# Antibody Fv designs against a PqqD family protein

The target was a PqqD family protein from Betaproteobacteria.

Target sequence: MKSAKLKLRPHVRLETDAEGKGGMMLDTQSGTICACNESAWASLKALKRGADADALAKGLTTIFEVDPDTARKDVLALVGELQLMDLLEQK

Starting Fv, numbered sequentially along each chain: VH: EVQLVESGGGLVQPGRSLRLSCAASGFTFRNFAMHWVRQVPGKGLEWVSGIDKRGSTTGYVKSVKGRFTISRDNAKNSLYLQMNSLRAEDTALYYCVKMDYYPFLQYFYLSWGQGTLVTVSS VL: DIQMTQSPSTLSASVGDRVTITCRASQSIDDYLAWYQQKPGKAPKFLIYKASTLHRGTPSRFSGSGDGTEFSLTISSLQPDDFATYYCLEYYTDRLTFGQGTKVEIK

This is the structural model for those sequences.
């Protein structure tokens, strides 16, 4: 079985900054605001629609000229942070 | 709701020992680094010790290294500070602290207990 | 070890004043700097993290700036609720080094 599809919970809102390359994540239930870096932001936008970890990592290598191993490591770290904050939908 | 309840403080003579405990609830304890931070009455805060989520990496402020030992029991959701060879300058309110640190989401937060008072006096 | 130095130690001000508190690190901590507020007998209340990002619920009259070694906290128009002690905190390392505090008192 391939990587599970991951998706942000509906109460997570994304607000794009003026430059359009980054933004803030808001958990509307807790009120927590996160000022995400550019790579995290790209992955969060995809997670709003739903994506697996491999798709997220491939997206990063397309956007940021990062090697595939680093992209996968960064995606898994971000997913881990989102899981700790309970911001991903349960299956 | 995150709850951190410290216990084990008291009045003790110099050179003696105390063991502080912190009972944690409202979060998955084994997923978070934990710290002890102390505050001398009327003064500022001082980091004392920290421990990673697995209990494999610990750190201590210089003044307590070799005398204090931080530990955790993830099965009991508990954090501990064994304090040996206590000195008058160890007198303080001791806080159990949960650290939220998310470098990718660029978020940082500390959750604090109520503190337990340790008084070291002849 | 990193040393964090705040100034002033005590600041007397009136409601409506603009106040600025500074914090200096003994080495670069990038922008891994937080500000918190503490009133007697109360748990610390976080105001700002990452030098300039307001924590949830922090009034907009609070602002933070700086990176590297020099940081400041500004209250644009002091309110009665703002009389308290303010601490900076570095989280650049796996330690949590606090400044010694700045007490903001009513004039």
């Amino acid at each position: 079985m391939k990587s599970a599809k991951l998706k942000l919970r509906p109460h997570v809102r994304l607000e794009t900054d003026a430059e359009g390359k980054g933004g803030m994540m808001l958990d509307t239930q807790s009120g927590t605001i996160c000022a995400c870096n550019e790579s995290a932001w790209a992955s969060l936008k995809a997670l709003k629609r739903g994506a697996d970890a491999d798709a997220l990592a491939k997206g990063l290598t397309t956007i940021f000229e990062v090697d595939p191993d680093t992209a996968r490591k960064d995606v898994l770290a971000l997913v881990g942070e989102l899981q700790l904050m309970d911001l991903l939908e349960q299956k | 709701e995150v709850q951190l309840v410290e216990s084990g403080g008291g009045l003790v003579q110099p050179g003696r020992s105390l063991r502080l405990s912190c009972a944690a609830s409202g979060f998955t304890f084994r997923n978070f680094a934990m710290h002890w931070v102390r505050q001398v009455p009327g003064k500022g805060l001082e980091w004392v010790s920290g421990i990673d989520k697995r209990g494999s990496t610990t750190g201590y402020v210089k003044s307590v290294k070799g005398r204090f030992t931080i530990s955790r029991d993830n099965a009991k959701n508990s954090l501990y500070l064994q304090m040996n060879s206590l000195r008058a300058e160890d007198t303080a309110l001791y806080y159990c602290v949960k650290m939220d640190y998310y470098p990718f989401l660029q978020y940082f937060y500390l959750s604090w207990g109520q503190g337990t008072l340790v008084t070291v006096s002849s | 070890d990193i040393q964090m130095t705040q100034s002033p130690s005590t600041l007397s001000a009136s409601v409506g004043d603009r106040v600025t508190i500074t914090c200096r690190a003994s080495q670069s901590i990038d922008d891994y700097l937080a500000w918190y507020q503490q009133k007697p007998g109360k748990a610390p209340k976080f105001l700002i993290y990452k030098a300039s990002t307001l924590h949830r619920g922090t009034p907009s009259r609070f602002s933070g700036s700086g990176d590297g070694t020099e940081f400041s906290l500004t209250i644009s128009s002091l309110q009665p609720d703002d009389f308290a002690t303010y601490y900076c905190l570095e989280y650049y390392t796996d330690r949590l080094t606090f400044g010694q505090g700045t007490k903001v008192e009513i004039k």

All structures and outcomes here were computed, and none was measured by experiment.

## The heavy CDR3 loop and light CDR2

The first design combined heavy Y102F and F104H, and the predicted verdict was inconsequential. Heavy Phe102 kept the tyrosine's contacts with target Glu81, Leu84 and Met85, suggesting that the hydroxyl was dispensable. Heavy His104 gave up packing against target Asp74 and Ala77 but added hydrogen bonds to Glu81 and the Asn37 backbone, perhaps an even trade. The starting Fv remained the current lead.

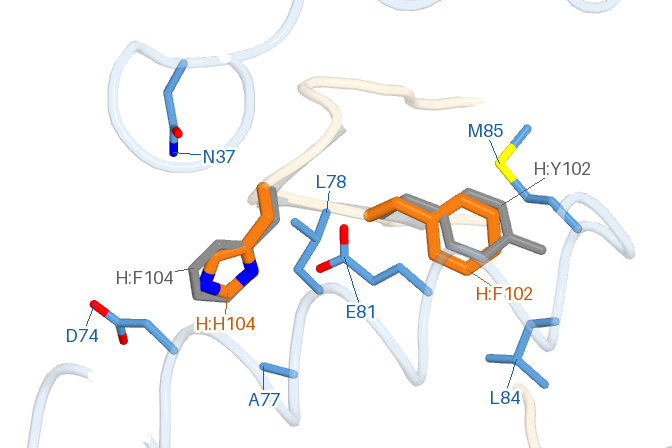
Heavy F104H and Y102F beside target Asn37, Glu81 and Leu84, with old side chains gray, new ones orange and target residues blue. Dashes in these pictures mark polar contacts in a single prediction; the description keeps to bonds found in a majority of the models.

With heavy P103Y and light T53I, predicted binding outperformed the current lead. Light Thr53 had only grazed target Ala35, whereas isoleucine lay against Met24, Ile33 and Ala35, a nonpolar patch suited to its hydrocarbon side chain. Light Lys50 also settled against target Ala35. Heavy Tyr103 made a backbone hydrogen bond to target Glu81, which proline, lacking an amide hydrogen, could not donate. Either substitution could explain the gain, and both were carried forward.

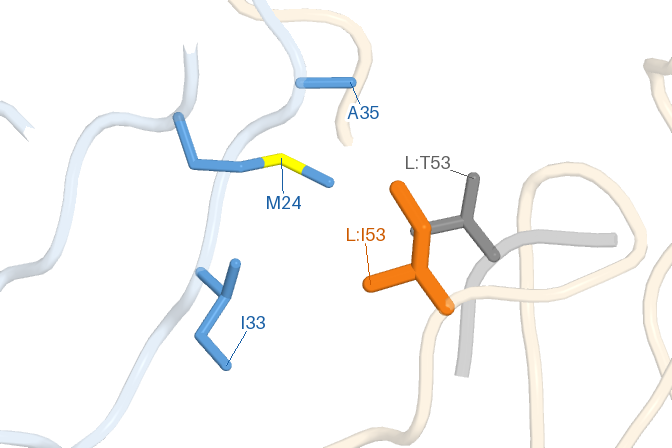
Light T53I beside target Met24, Ile33 and Ala35.

Introducing heavy Y102K and L105H was predicted to make the Fv a far looser partner. No reliable bound arrangement emerged. Heavy Leu105 had nestled among target Met25, Cys34, Leu78, Glu81 and Leu82, a largely nonpolar pocket that probably suited histidine poorly. Lysine also removed the ring that had covered target Leu84 and Met85.

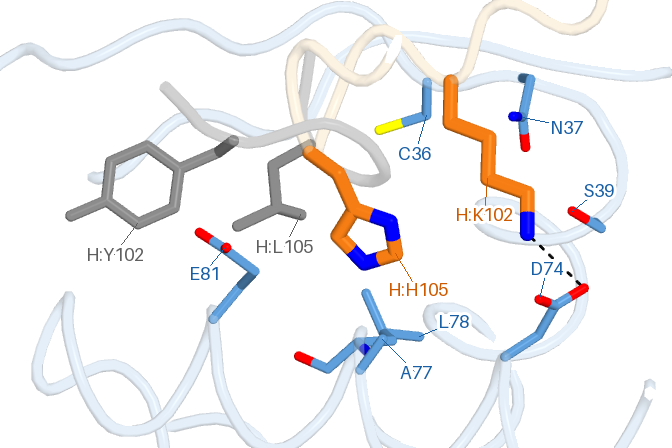
Heavy L105H and Y102K with target Cys36, Leu78 and Glu81.

Predicted affinity for heavy Y107F with light R56F was essentially unaltered. Heavy Phe107 still rested on target Thr32 and Cys34 and also reached Met85, so that packing did not require the hydroxyl. Light Phe56 stayed against target Gly31 but lost the arginine's packing and hydrogen bond at Ser30. Neither substitution was kept.

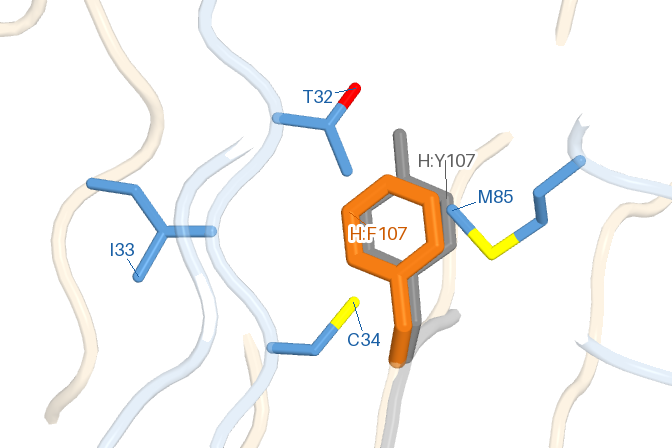
Heavy Y107F beside target Thr32, Cys34 and Met85.

## Heavy CDR1 and the loops around the central contact

The design with heavy N31Y, F104Y and Q106N showed reduced binding in the prediction. Heavy Tyr31 touched target Leu84 as asparagine had, while heavy Tyr104 gained a hydrogen bond to target Asp74 and lost the backbone bond to Asn37. The shorter heavy Asn106 hydrogen-bonded to target Ala35 but no longer reached Cys36 or Asn37, and light Lys50 left Ala35. The new polar contacts apparently did not repay these losses.

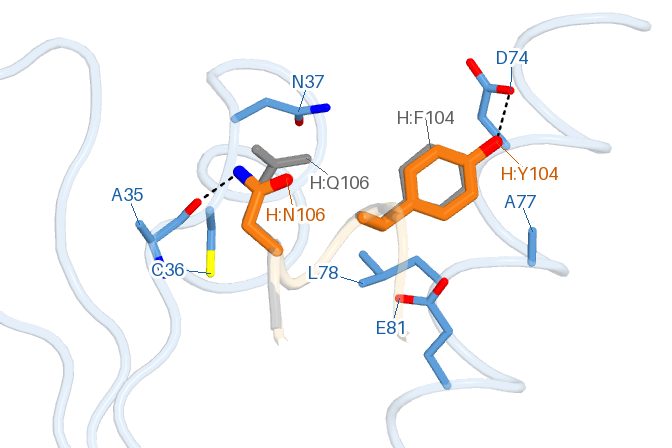
Heavy F104Y and Q106N beside target Ala35, Asn37 and Asp74.

For heavy N31E with light L54S and H55D, the computed verdict was beneficial. Heavy Glu31 kept the contact with target Leu84, and light Ser54 brushed target Ile33 as faintly as leucine had. Light Asp55 just reached target Gly31 and Thr32, where histidine had made no steady contact. These small shifts did not explain the gain. All three substitutions entered the current lead.

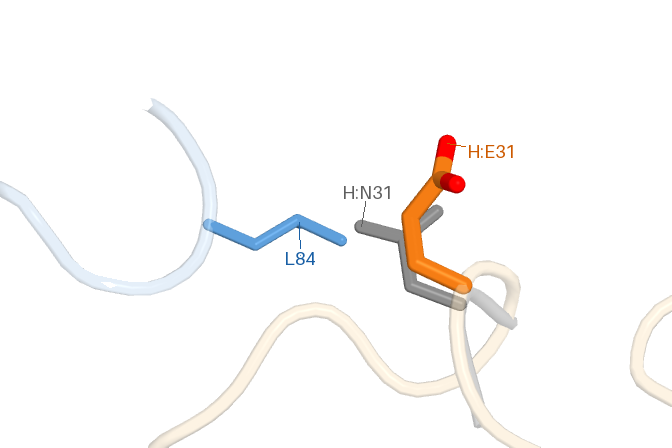
Heavy N31E beside target Leu84.

## The target's helix face, pocket and nonpolar patch

With heavy Y102I and light I53L, modelled binding fell far below that of the current lead. Heavy Ile102 retained target Glu81 and Met85 but lost Leu84. Light Leu53 held only target Ala35, releasing Met24 and Ile33, and heavy Leu105 lost its packing against target Glu81. Both new side chains were hydrophobic, so shape and reach seemed to matter beyond greasiness alone.

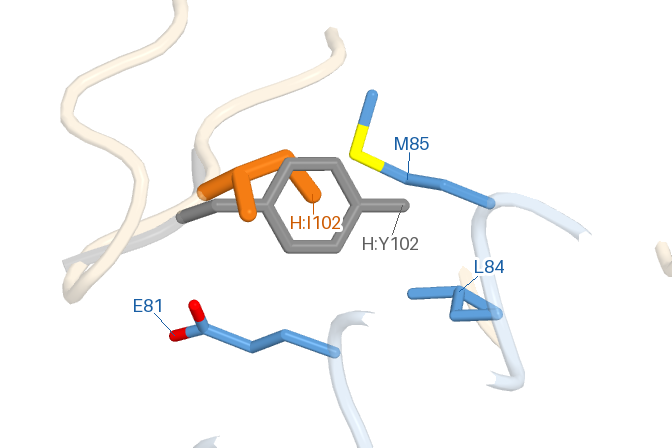
Heavy Y102I beside target Glu81, Leu84 and Met85.

An Fv carrying heavy L105K and light I53F was expected to be a much looser partner. It could not be placed on the target with confidence. In the earlier arrangement, lysine would have brought a charge into the leucine's nonpolar pocket, and phenylalanine might have crowded target Met24, Ile33 and Ala35.

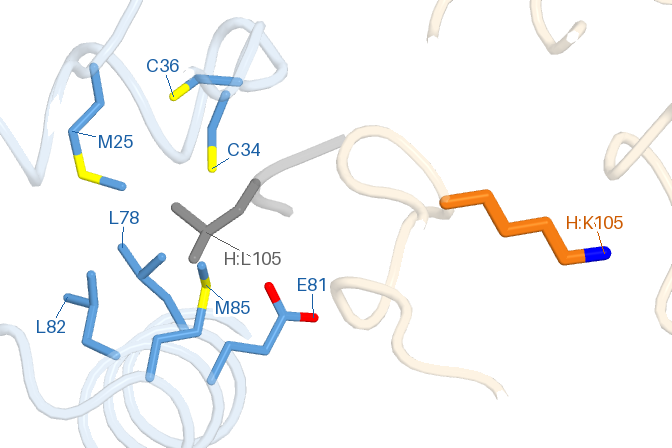
Heavy L105K laid onto the earlier design's pose, with target Met25, Cys34, Leu78 and Leu82.

Predicted affinity for heavy M99E and Q106N with light I53L was compromised. Heavy position 99 made no steady target contact with either side chain. Heavy Asn106 fell short of target Asn37, and light Leu53 again lost target Met24 and Ile33. Target Ala35 also lost its backbone bond to heavy Leu105 and its contact with light Lys50, suggesting a general loosening along this stretch.

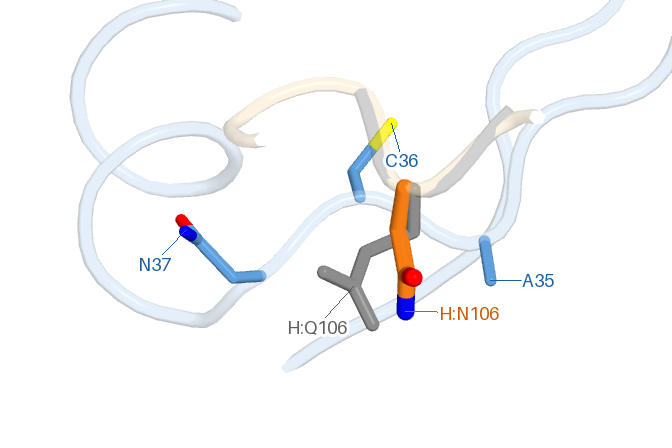
Heavy Q106N beside target Ala35, Cys36 and Asn37.

The design with heavy F32T, L105P and Y107F showed greatly reduced predicted binding. Its position on the target was uncertain. Proline was a plausible cause, since the backbone of heavy Leu105 had hydrogen-bonded to target Ala35, Cys36 and Glu81, and proline cannot act as a donor. Heavy Thr32 also removed a ring that had rested on target Leu84, whereas heavy Y107F had been tolerated earlier.

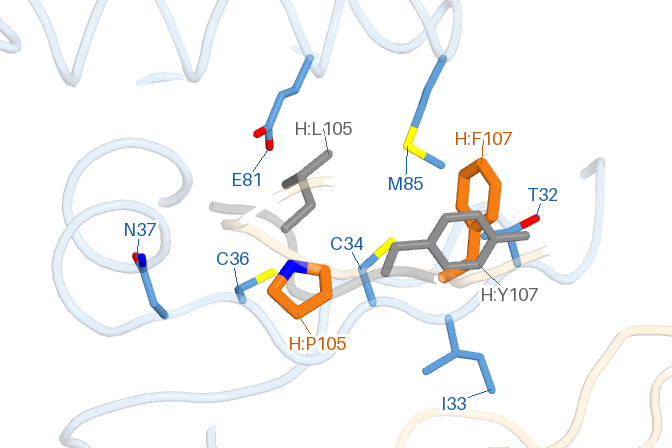
Heavy L105P and Y107F laid onto the earlier design's pose, with target Cys34, Cys36 and Glu81.

## The target's strand edge and adjoining loop

The predicted verdict on heavy L105V with light Y49L was detrimental. Heavy Val105 kept target Met25 and Cys34 and touched Cys36 and Met85, but lost the packing against Leu78, Glu81 and Leu82 and the backbone bonds to Ala35 and Cys36. It seemed too short to span the pocket. In the framework, light Leu49 could not replace the tyrosine's hydrogen bond to the backbone of target Ile33.

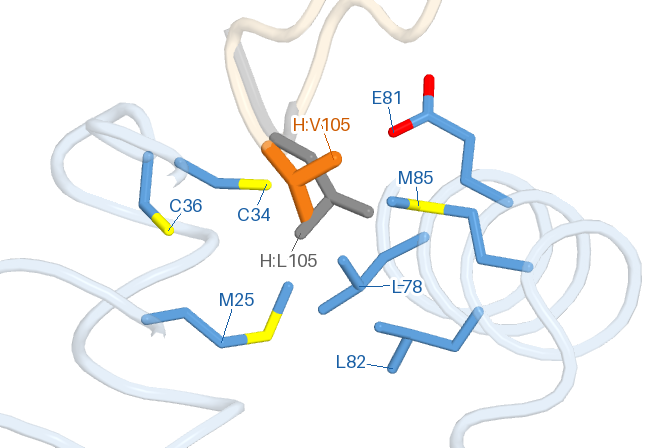
Heavy L105V among target Met25, Cys34, Leu78 and Leu82.

The design with heavy Q106Y and light Y49M greatly underperformed the current lead in predicted binding. Heavy Tyr106 preserved the glutamine's contacts and added a backbone bond to target Ala35. However, heavy Leu105 lost its backbone bonds to target Ala35 and Cys36 and its packing against Glu81. Light Met49 merely skimmed target Ile33, without the hydrogen bond. Together, the substitutions appeared to disturb the pairing along the strand edge.

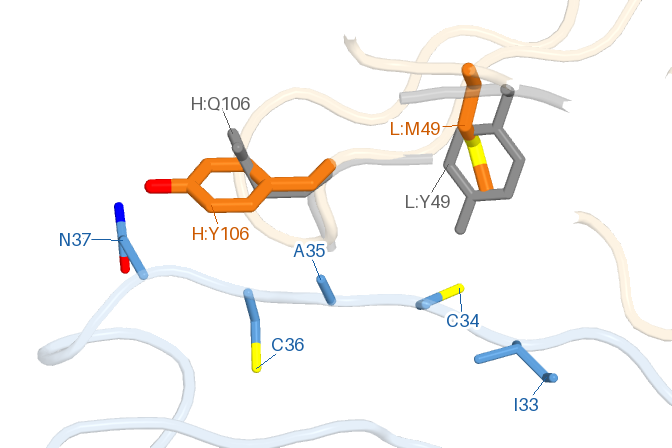
Heavy Q106Y and light Y49M along target Ile33 to Asn37.

Building in heavy Q106S and light K50Q was predicted to give the target a looser partner. The small heavy Ser106 kept target Ala35 but lost Cys36 and Asn37, and light Gln50 made only marginal contact with Ala35, where lysine had packed. Both shorter side chains covered less of this loop, which probably accounted for the decline.

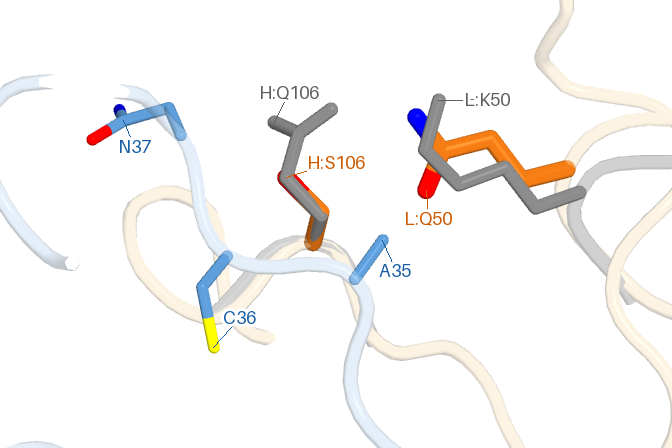
Heavy Q106S and light K50Q beside target Ala35, Cys36 and Asn37.

Computed affinity for heavy F32Y with light Y49K was compromised. Heavy Tyr32 largely withdrew from target Leu84. Light Lys49 preserved the hydrogen bond to the target Ile33 backbone, and light Asp55 added another, yet target Ala35 lost its bond to heavy Leu105 and its contact with light Lys50. Satisfying target Ile33 was apparently not enough.

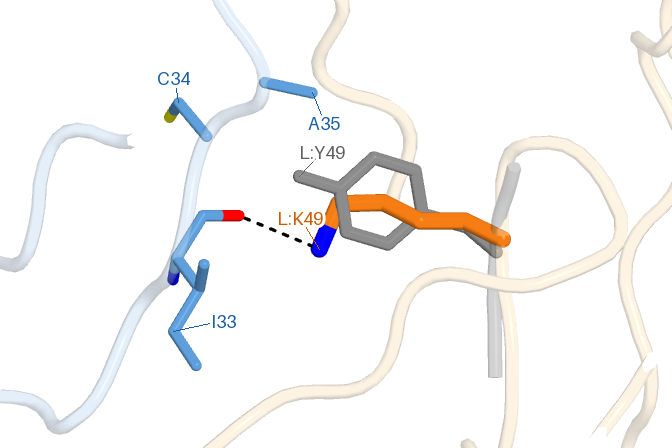
Light Y49K beside target Ile33, Cys34 and Ala35.

## The tip of heavy CDR3

The design with heavy L105Q and Y107R showed sharply reduced binding in the prediction. It yielded no trustworthy complex. Glutamine would have placed a polar amide in the leucine's pocket, while arginine replaced a ring lying on target Thr32, Cys34 and Met85 with a flexible, charged chain. Either could have been costly.

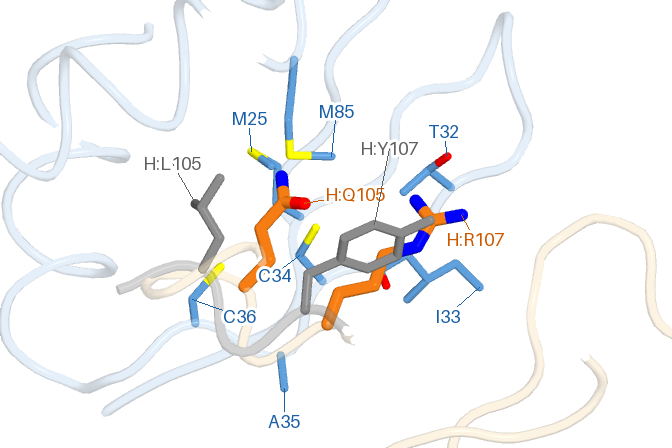
Heavy L105Q and Y107R laid onto the earlier design's pose, with target Met25, Thr32, Cys34 and Met85.

With heavy L105I and Q106R, predicted binding trailed the current lead by a wide margin. Like valine, heavy Ile105 lost packing against target Leu78, Glu81 and Leu82 and the backbone bonds to Ala35 and Cys36, suggesting that branching next to the backbone fitted poorly. Heavy Arg106 lost target Cys36. A new hydrogen bond from light Arg56 to the target Gln29 backbone did not compensate.

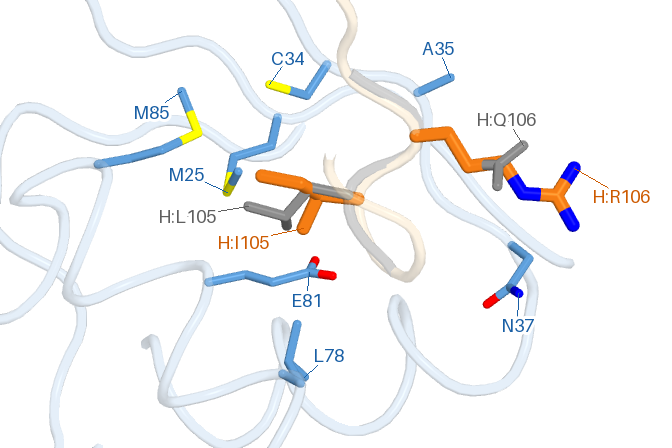
Heavy L105I and Q106R with target Met25, Cys34, Asn37 and Leu78.

Adding heavy F104K and L105W with light D55K was expected to produce a far looser partner. No dependable binding mode was found. Tryptophan was probably too bulky for the pocket, and heavy Lys104 removed the ring lying along target Asp74, Ala77, Leu78 and Glu81. Light Lys55 reversed a charge near target Gly31 and Thr32, with an effect that could not be separated from the others.

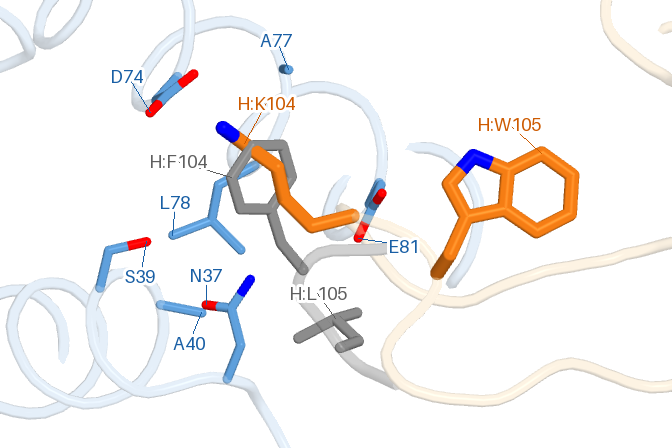
Heavy L105W and F104K laid onto the earlier design's pose, with target Asp74, Leu78 and Glu81.

For heavy Y102R and F104W, the computed verdict was detrimental. Heavy Arg102 stayed against target Glu81 and Met85 but, like isoleucine, lost Leu84. Heavy Trp104 kept the phenylalanine's contacts and added packing against target Asn37, while heavy Leu105 lost its backbone bond to target Ala35. The larger ring may have nudged the loop.

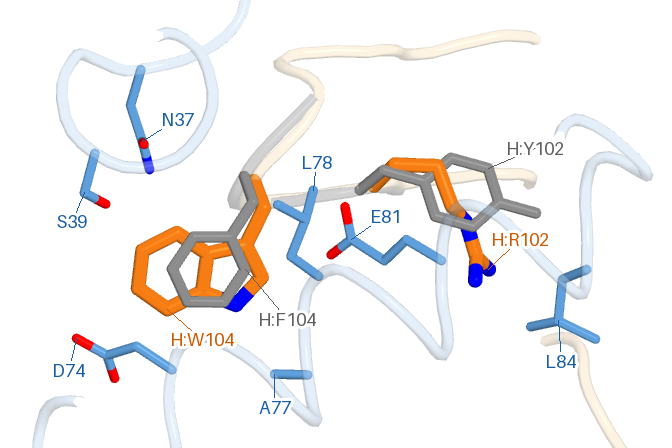
Heavy F104W and Y102R beside target Asn37, Glu81 and Leu84.

## The whole interface

The best design overall carried heavy N31E and P103Y with light T53I, L54S and H55D. Its predicted binding was far better than that of the starting Fv, and its interface was modelled with confidence.

Final sequence: VH: EVQLVESGGGLVQPGRSLRLSCAASGFTFREFAMHWVRQVPGKGLEWVSGIDKRGSTTGYVKSVKGRFTISRDNAKNSLYLQMNSLRAEDTALYYCVKMDYYYFLQYFYLSWGQGTLVTVSS VL: DIQMTQSPSTLSASVGDRVTITCRASQSIDDYLAWYQQKPGKAPKFLIYKASISDRGTPSRFSGSGDGTEFSLTISSLQPDDFATYYCLEYYTDRLTFGQGTKVEIK

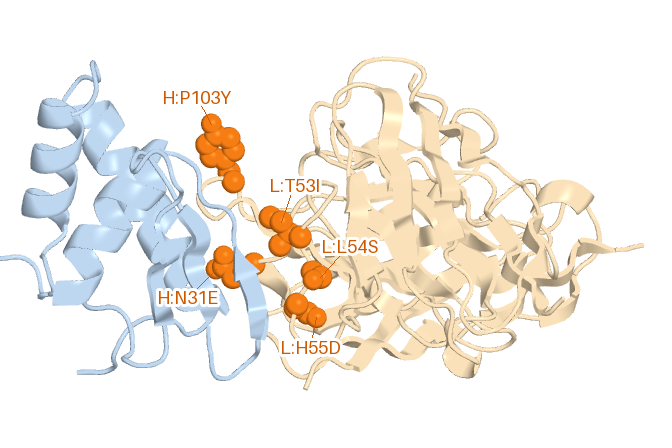
The final complex, with the target pale blue, the binder pale orange and side chains that differ from the start as orange spheres.

Because substitutions always came in groups, the preferences at single positions are inferences. Most consistently, the predictions favored leucine at heavy 105, bridging target Met25 and Cys34 to Leu78 and Leu82 while its backbone bonded to Ala35, Cys36 and Glu81. Every design with a polar, charged, bulky, beta-branched or proline replacement fared worse.

Along the target helix, the predictions favored tyrosine or phenylalanine at heavy 102, phenylalanine at heavy 32, and a modest ring, phenylalanine or histidine, at heavy 104. Heavy Tyr103 offered target Glu81 a backbone donor. Along the strand and loop, they favored the reach of heavy Gln106 and light Lys50, an aromatic ring at heavy 107, the hydrogen-bonding light Tyr49, and isoleucine at light 53 against target Met24, Ile33 and Ala35. Heavy Glu31 with light Ser54 and Asp55 helped as a group, for unclear reasons. The predictions disfavored shortening heavy 106, uncovering target Leu84, and gaining peripheral contacts at the expense of the backbone bonds of heavy Leu105.